Changing a nanobody against hydrophobic surface binding protein A

The target is hydrophobic surface binding protein A from Leotiomycetes, possibly a single domain of it: MIQIKSIITAVLGLTVATCTPIVQRSAATVLTDLATIGTDLSTLTTAVQSYAGGLTDALVIATDETTLDTAINQATTDATAATSFSASDSTSVVAAVASLAPKITTGLSALASKESLFAASGLDSLVLSLLQTLQTDTDALGAALQAKAQSTDVATLKSYQTQIDAGFASVIAVY

The starting binder is a 113-residue nanobody: QVQLQESGGGLVQAGGSLRLSCAASGNSRFFEIMGWYRQAPGKEREFVAAITVEGVTEYADSVKGRFTISRDNAKNTVYLQMNSLKPEDTAVYYCASFLGKYWGQGTQVTVSS

Co-folded model of the target and the binder:
């Protein structure tokens, strides 16, 4: 959180009170956060695709999922602190979400395809817990983005949220 | 936040035994996978053992058959029973919460020949 202080010095020793502005976030920060989510999602997906069983390799997956969840929560914090997006920024956010949606689908499919390996290692409940945490935090991000997007973009963002939630529900049912 | 407090380290002769304990407090979401790492002087930190809340365990090859990890979920406490200790086991042992990347302060284990 960055605070900017304005100090005005008077020649005759007069002191002027300064007000610190409320810290705000920009759509550019939110877009950077969405890019970070994309990177962390790719890292997680690769680790899941390589998983062949056992707790040691599942620890890598759990760490990658925690890193992704932290990035999701950072994006929610920044979106909540941002002013409403301009028309061009709202379009950019929709494009970023559109880019993430197939990556999310790929990651969820990878987790579904590996369920028997996780089950054989006794790790179904661990994976279920991680999926439920990601589902909750992804929904919070979706809501934060919709609250700041242009009214004409909200329906599109809701459509992606519905698609992503259906993917989570499908994979959670497997576990 | 999570707090991890190790105990049970010390000096022991080769072939001896020690039992490490780690008491965890805070957000229990981060207690799902608990365990131990160790770091010898001049070496990288290495995995020793992990245990899930449901009792699934994993061990480094170097400690299999000699070390046993266990946990008491009611006390949020994880234990490492170290038997047949070797000078090569000399290290600072760190309790870890793997999901949150939380670490304890470490406890010294020294195995003399």

Residues are numbered sequentially along each chain, without an antibody numbering scheme. All structures and binding effects described here are computed, not measured.

The site spans two mostly helical stretches of the target, Gly54 to Thr66 and Ser121 to Thr133. It mixes greasy side chains (Leu55, Leu59, Leu123, Leu126, Leu130) with serines, threonines and the acidic Glu65. The binder approaches it with all three variable loops, CDR1, CDR2 and CDR3. Each variant below carries substitutions made in the baseline, meaning the best binder so far, and is compared with it.

1. Thr52Asn changes a CDR2 residue that rests against the target's Leu55. Put simply, the substitution is predicted to loosen binding, so the starting design remains the baseline. Asn52 still touches Leu55 and adds a hydrogen bond to the target's Ser121 backbone, while the binder's Leu99 loses its backbone bond to target Thr66. An amide may suit this leucine-lined spot less well than threonine, even with a new bond.

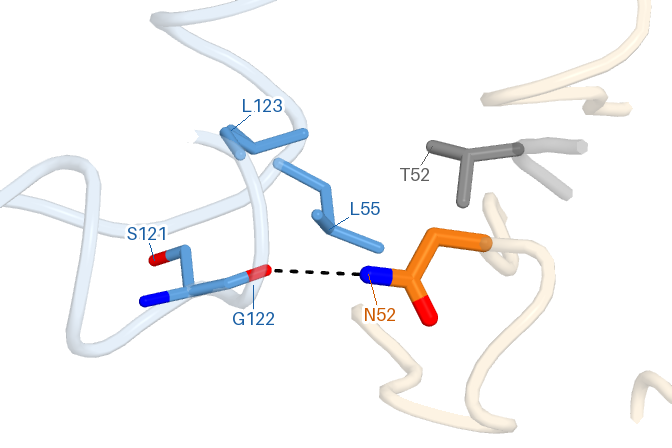
Thr52Asn beside target Leu55, Ser121, Gly122 and Leu123, with the old side chain gray, the new one orange and target residues blue. Throughout, dashed lines are the polar contacts of just the one model drawn; only those that persist from model to model count as bonds in the text.

2. Ile33Leu/Gly35Pro alters CDR1, where Ile33 lies against target Leu59 and Leu126 and Gly35 has no stable contact. For this variant we'd expect stronger binding, and it becomes the baseline. Leu33 reaches target Leu55 and Leu123 as well, and Pro35 meets Leu59. Fuller burial of the target's leucines probably outweighs the loss, here too, of the Leu99 bond to target Thr66, though neither substitution can be credited alone.

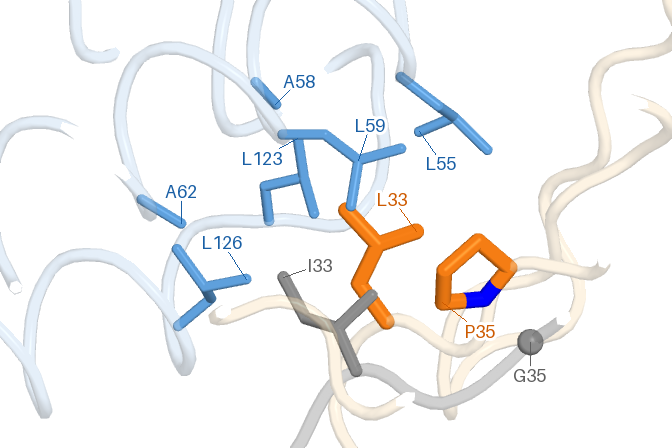
Ile33Leu/Gly35Pro with target Leu55, Leu59, Leu123 and Leu126.

3. Leu33Trp replaces the side chain nestled among target Leu55, Leu59, Leu123 and Leu126. The predicted consequence is much worse binding, and leucine stays. No reliable bound arrangement emerges, so there are no new contacts to inspect. Tryptophan is hydrophobic, but its rigid double ring is probably too large for the space.

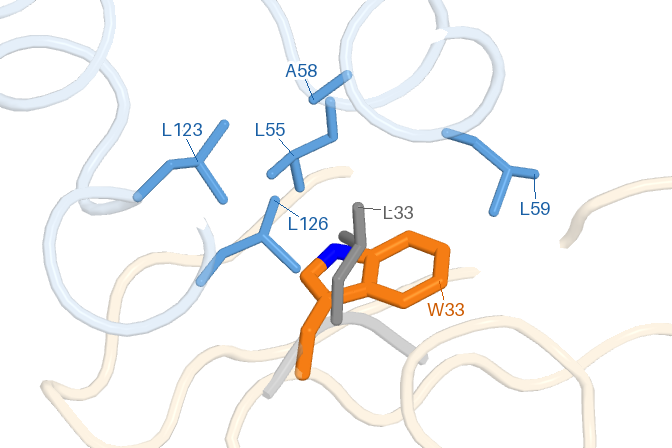
Leu33Trp among target Leu55, Ala58, Leu59, Leu123 and Leu126.

4. Thr52Arg changes a residue that now touches both Leu55 and Leu123 of the target. This variant is one to drop, as it is expected to bind far more weakly. The binder cannot be placed with confidence. A long, charged side chain would plausibly be both crowded and cut off from water between these leucines.

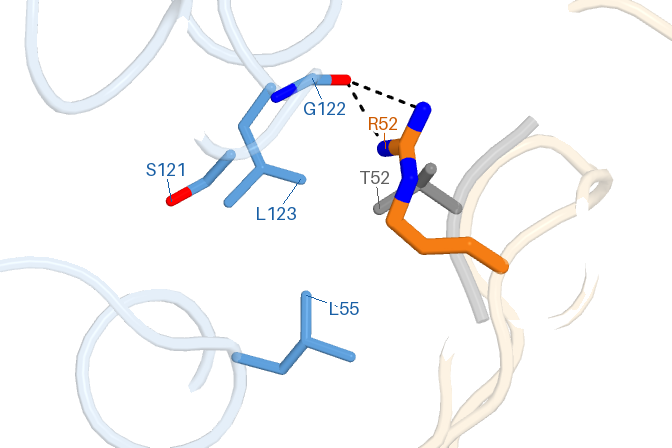
Thr52Arg near target Leu55, Ser121, Gly122 and Leu123.

5. Glu32Tyr replaces a CDR1 glutamate that contacts target Ser125 and Leu126, hydrogen-bonding to the serine and to the leucine's backbone. The predicted effect on binding is favorable, and the variant becomes the baseline. Tyr32 gives up those bonds but lies across target Ser125, Leu126 and Ser129. A broad ring likely covers this helix face better, without the cost of partly burying a charge.

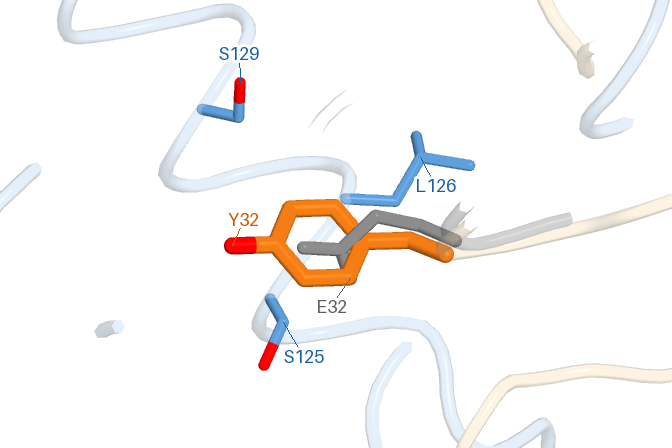
Glu32Tyr against target Ser125, Leu126 and Ser129.

6. Thr52Asn is made in the current baseline, where the threonine touches target Leu55, Gly122 and Leu123. In short, the modelled binder holds on much less tightly, and threonine stays. Asn52 bonds to the target backbone at Ser121 and Gly122 but loses the threonine's packing, and the binder's Leu33 parts from target Leu123. The new hydrogen bonds apparently cannot pay for the lost nonpolar contact.

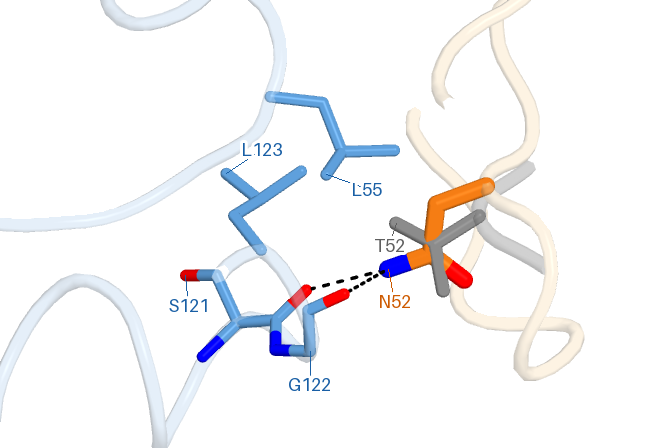
Thr52Asn with target Leu55, Ser121, Gly122 and Leu123.

7. Val53Ser/Lys101Met changes a residue in CDR2 and another in CDR3, neither in regular contact with the target. We'd expect this variant to bind more strongly, and both substitutions are carried forward. Ser53 only grazes target Ser125, whereas Met101 settles against target Thr63 and Thr66. CDR1 also shifts its contacts: Arg29 trades a hydrogen bond to target Thr133 for one to Thr66 and a salt bridge with Glu65, and the binder's Phe30 meets Thr66. The gain may come from this cluster around Thr66, but the two substitutions are not tested separately.

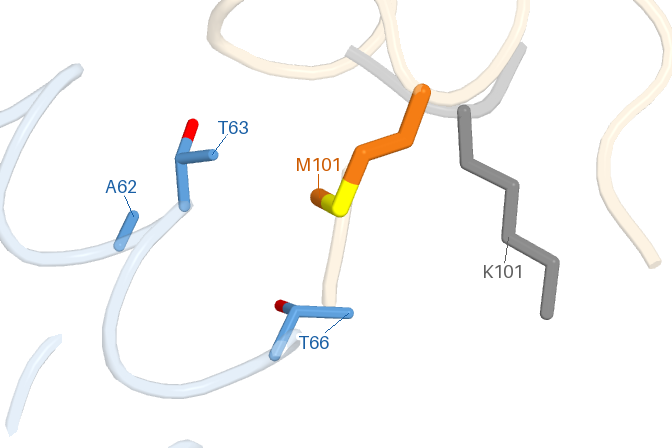
Lys101Met near target Ala62, Thr63 and Thr66.

8. Phe98Asp/Leu99Tyr alters CDR3. Phe98 covers target Leu59, Ala62 and Leu126, while Leu99 touches target Leu59, Val60 and Thr63 and bonds to Thr63 through its own backbone. The computed consequence is weaker binding, so the baseline stands. Asp98 makes no lasting contact, Tyr99 only brushes the surface, and the binder's Phe30 leaves target Thr66. Uncovering the hydrophobic area around target Leu59 is a likely cause, to which either substitution could contribute.

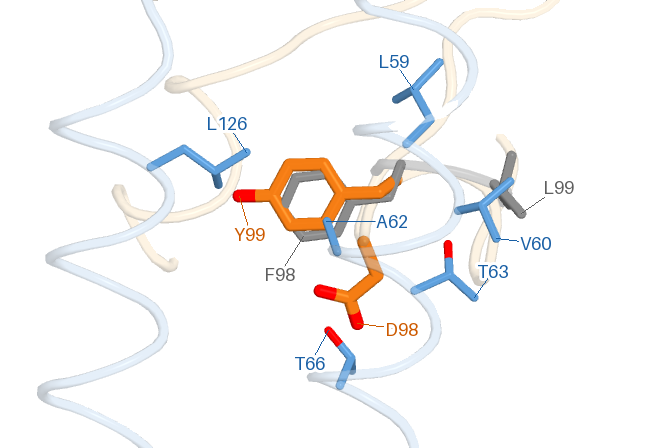
Phe98Asp/Leu99Tyr with target Leu59, Val60, Ala62, Thr63 and Leu126.

9. Leu33Val/Leu99Thr replaces two leucines, the first touching target Leu55, Ala58, Leu59, Leu123 and Leu126, the second target Leu59, Val60 and Thr63. The variant is set aside, with binding predicted to be far weaker. Val33 hardly reaches the target's leucines, Thr99 contacts only target Ala62, and the binder's Pro35 loses target Leu59. The shorter side chains probably leave gaps that new hydrogen bonds from the binder's Glu54 to target Ser125 cannot offset.

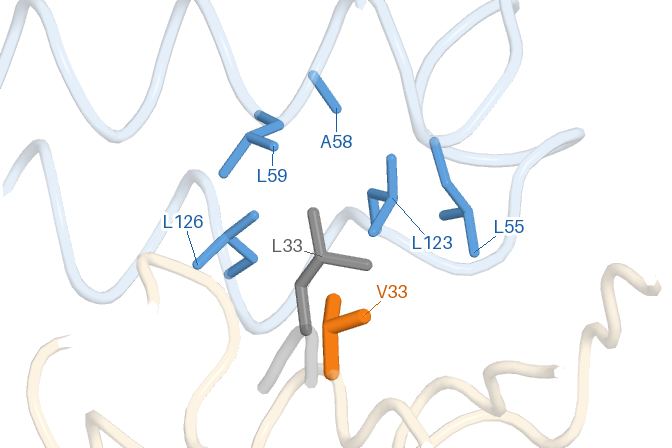
Leu33Val among target Leu55, Ala58, Leu59, Leu123 and Leu126.

10. Glu54Ser/Phe98Met changes a CDR2 glutamate resting on target Gly122 and the CDR3 ring covering target Leu59, Ala62 and Leu126. The modelled effect is strongly unfavorable, and neither is kept. Ser54 just skims Gly122, and Met98 retains only Leu126. The binder's Arg29 and Phe30 also lose their hold on target Glu65 and Thr66. Flexible methionine may not span the two helices as a ring does, though the serine could share the blame.

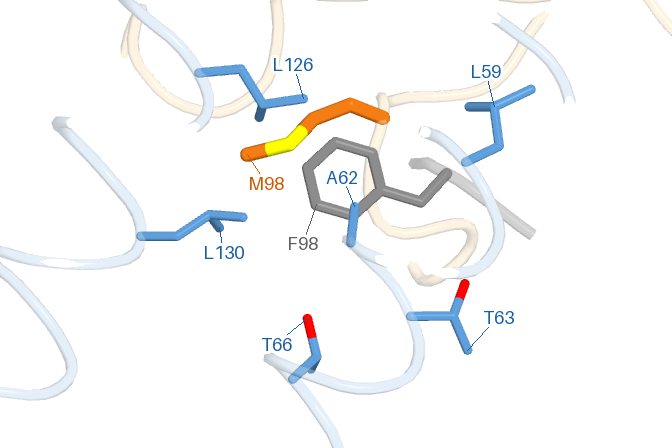
Phe98Met near target Leu59, Ala62 and Leu126.

11. Thr52Val swaps a hydroxyl for a methyl in a residue that touches target Leu55, Gly122 and Leu123 and, in this baseline, hydrogen-bonds to the Gly122 backbone. Simply put, the binder is predicted to stick much less tightly, and threonine stays. Val52 keeps both leucines but loses Gly122, and the distant CDR1 contacts with target Glu65 and Thr66 disappear. Because the shapes are so alike, the hydroxyl seems to matter. Together with the asparagine variants, this suggests that the position needs both nonpolar packing and a hydrogen bond.

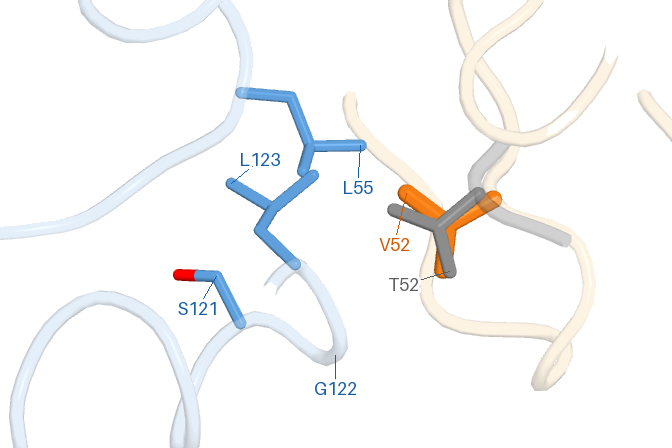
Thr52Val beside target Leu55, Gly122 and Leu123.

12. Leu33Asp/Leu99Asn puts polar groups in place of the leucine amid the target's leucine cluster and the one against target Leu59, Val60 and Thr63. We'd expect binding far below the baseline's, so the variant is discarded. Asp33 has no stable partner, while Asn99 touches target Ala62 and Thr66, bonds to Thr66 and keeps the backbone bond to Thr63. A carboxylate facing leucines is likely costly, although its effect cannot be separated from the asparagine's.

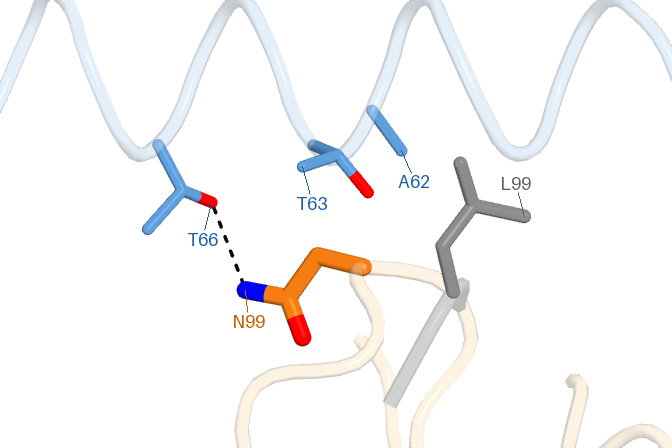
Leu99Asn near target Ala62, Thr63 and Thr66, with the old binder laid onto the new pose.

13. Thr52Tyr/Thr57Ser changes the CDR2 threonine tucked against target Leu55, Gly122 and Leu123, and another that only grazes Leu55. The predicted result is a large loss of binding, and the baseline is unchanged. No trustworthy complex is obtained. Crowding by tyrosine would fit the earlier result with arginine, but the serine's part is unknown.

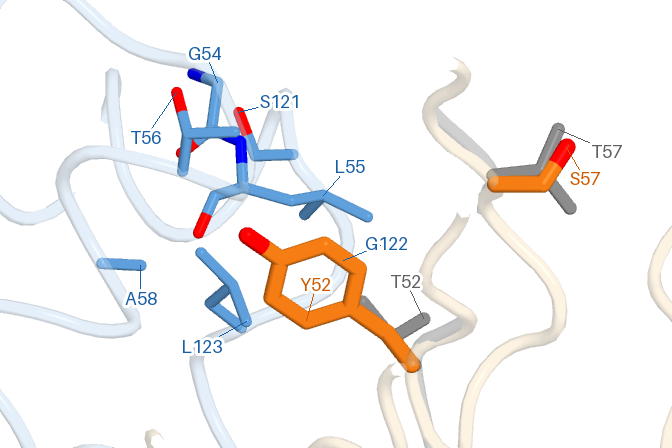
Thr52Tyr/Thr57Ser near target Leu55, Thr56, Gly122 and Leu123, with the variant laid onto the earlier design's pose.

14. Leu33Arg introduces a positive charge where leucine meets target Leu55, Ala58, Leu59, Leu123 and Leu126. This variant is dropped, since it is computed to bind much worse. The binder adopts a different pose, with Arg33 making no consistent contact. The leucine cluster offers nothing to pair with a charge, which probably makes the original pose too costly.

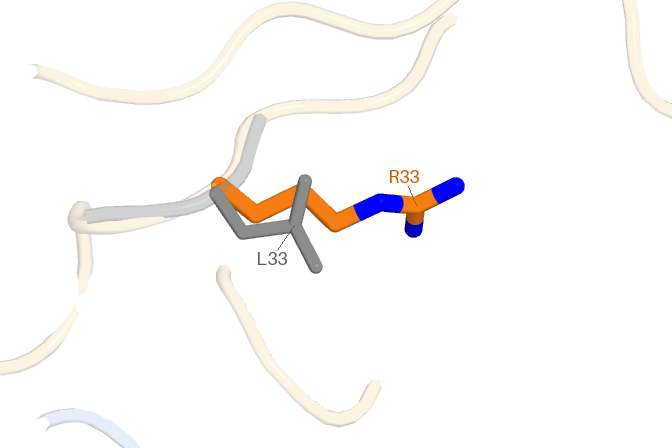
Leu33Arg with the old binder laid onto the new pose, and no target residue close enough to be drawn.

15. Arg29Glu/Thr52Phe reverses the charge that pairs with target Glu65, in a residue also bonded to Thr66, and replaces the threonine bonded to target Gly122. The expected effect is highly unfavorable, and neither substitution is retained. The binding mode is too uncertain to read contacts from. Repulsion from Glu65 and crowding at binder position 52 are both plausible, and either might suffice.

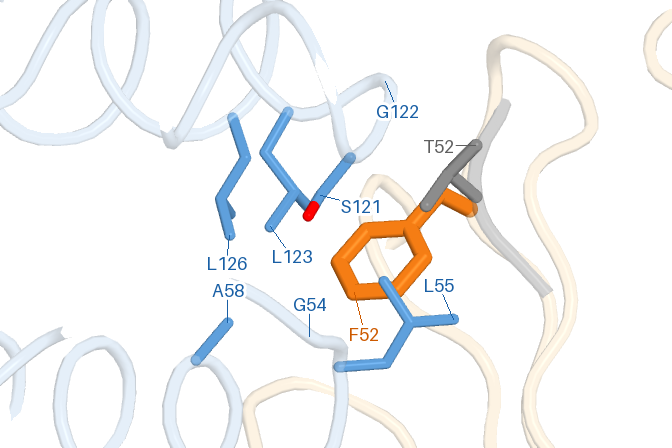
Thr52Phe near target Leu55, Gly122 and Leu123, with the variant laid onto the earlier design's pose.

16. Arg29Ser/Phe30Leu alters the CDR1 pair that holds target Glu65 and Thr66. In plain terms, the predicted grip is much weaker, so the baseline stands. Ser29 only brushes target Ser129, and Leu30 finds no regular partner. The binder's Phe98 and Leu99 also lose target Leu59, suggesting that the original pair helps seat the rest of the interface.

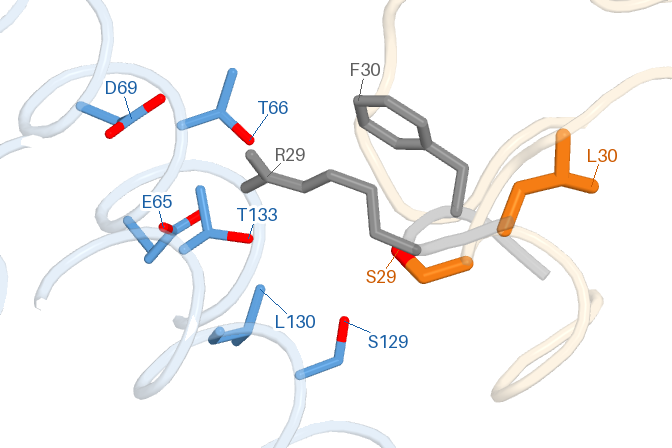
Arg29Ser/Phe30Leu with target Glu65, Thr66, Ser129 and Thr133.

17. Ala50Gln enlarges a small CDR2 residue that touches target Leu55. For this variant we'd expect far weaker binding, and alanine stays. No dependable pose is found. The likely reason is that a methyl group fits against Leu55 where a longer, polar side chain has no room.

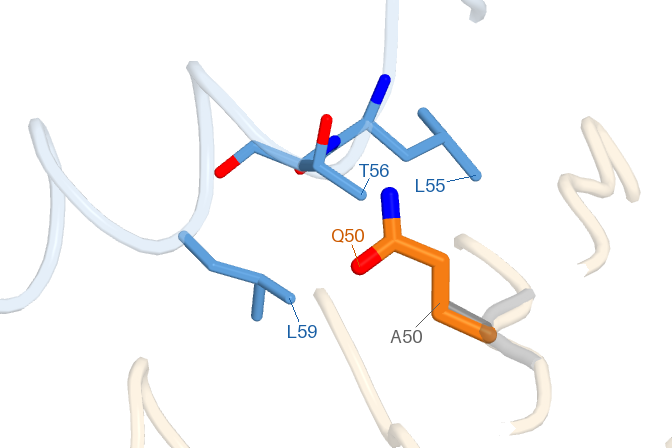
Ala50Gln near target Leu55, Thr56 and Leu59, with the variant laid onto the earlier design's pose.

The best design overall is variant 7, which carries Glu32Tyr/Ile33Leu/Gly35Pro/Val53Ser/Lys101Met. It is predicted to bind far better than the starting design, with a confidently modelled interface.

Its sequence is: QVQLQESGGGLVQAGGSLRLSCAASGNSRFFYLMPWYRQAPGKEREFVAAITSEGVTEYADSVKGRFTISRDNAKNTVYLQMNSLKPEDTAVYYCASFLGMYWGQGTQVTVSS

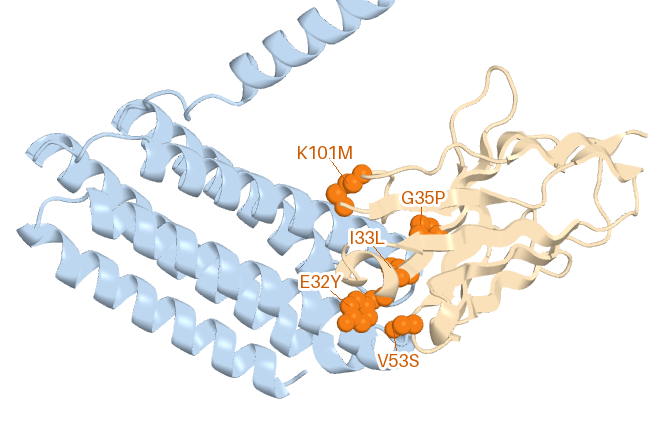
The whole final complex, with the target pale blue, the binder pale orange and side chains that differ from the start as orange spheres.

The predictions favor close-fitting hydrophobic cover for the target's Leu55, Leu59, Leu123 and Leu126. Binder position 33 is central and does best with leucine, while variants with shorter, bulkier or charged residues there fare much worse. Pro35, the framework's Phe47, Phe98 and Leu99 complete the cover of target Leu59.

Beside target Leu55 and Gly122, the predictions favor small side chains: alanine at binder position 50, and threonine at 52, which both packs and hydrogen-bonds. Around the edge, they favor tyrosine at 32 along target Ser125 to Ser129, Arg29 paired with target Glu65, and Phe30 and Met101 against target Thr66, although those last three are only tested in combinations. The binder's Glu58 adds hydrogen bonds to target Leu55 and Thr56 but is never varied.

The changes to avoid, on these predictions, are charge in the leucine cluster, bulk at binder positions 33, 50 and 52, and hydrogen bonds gained at the expense of nonpolar packing.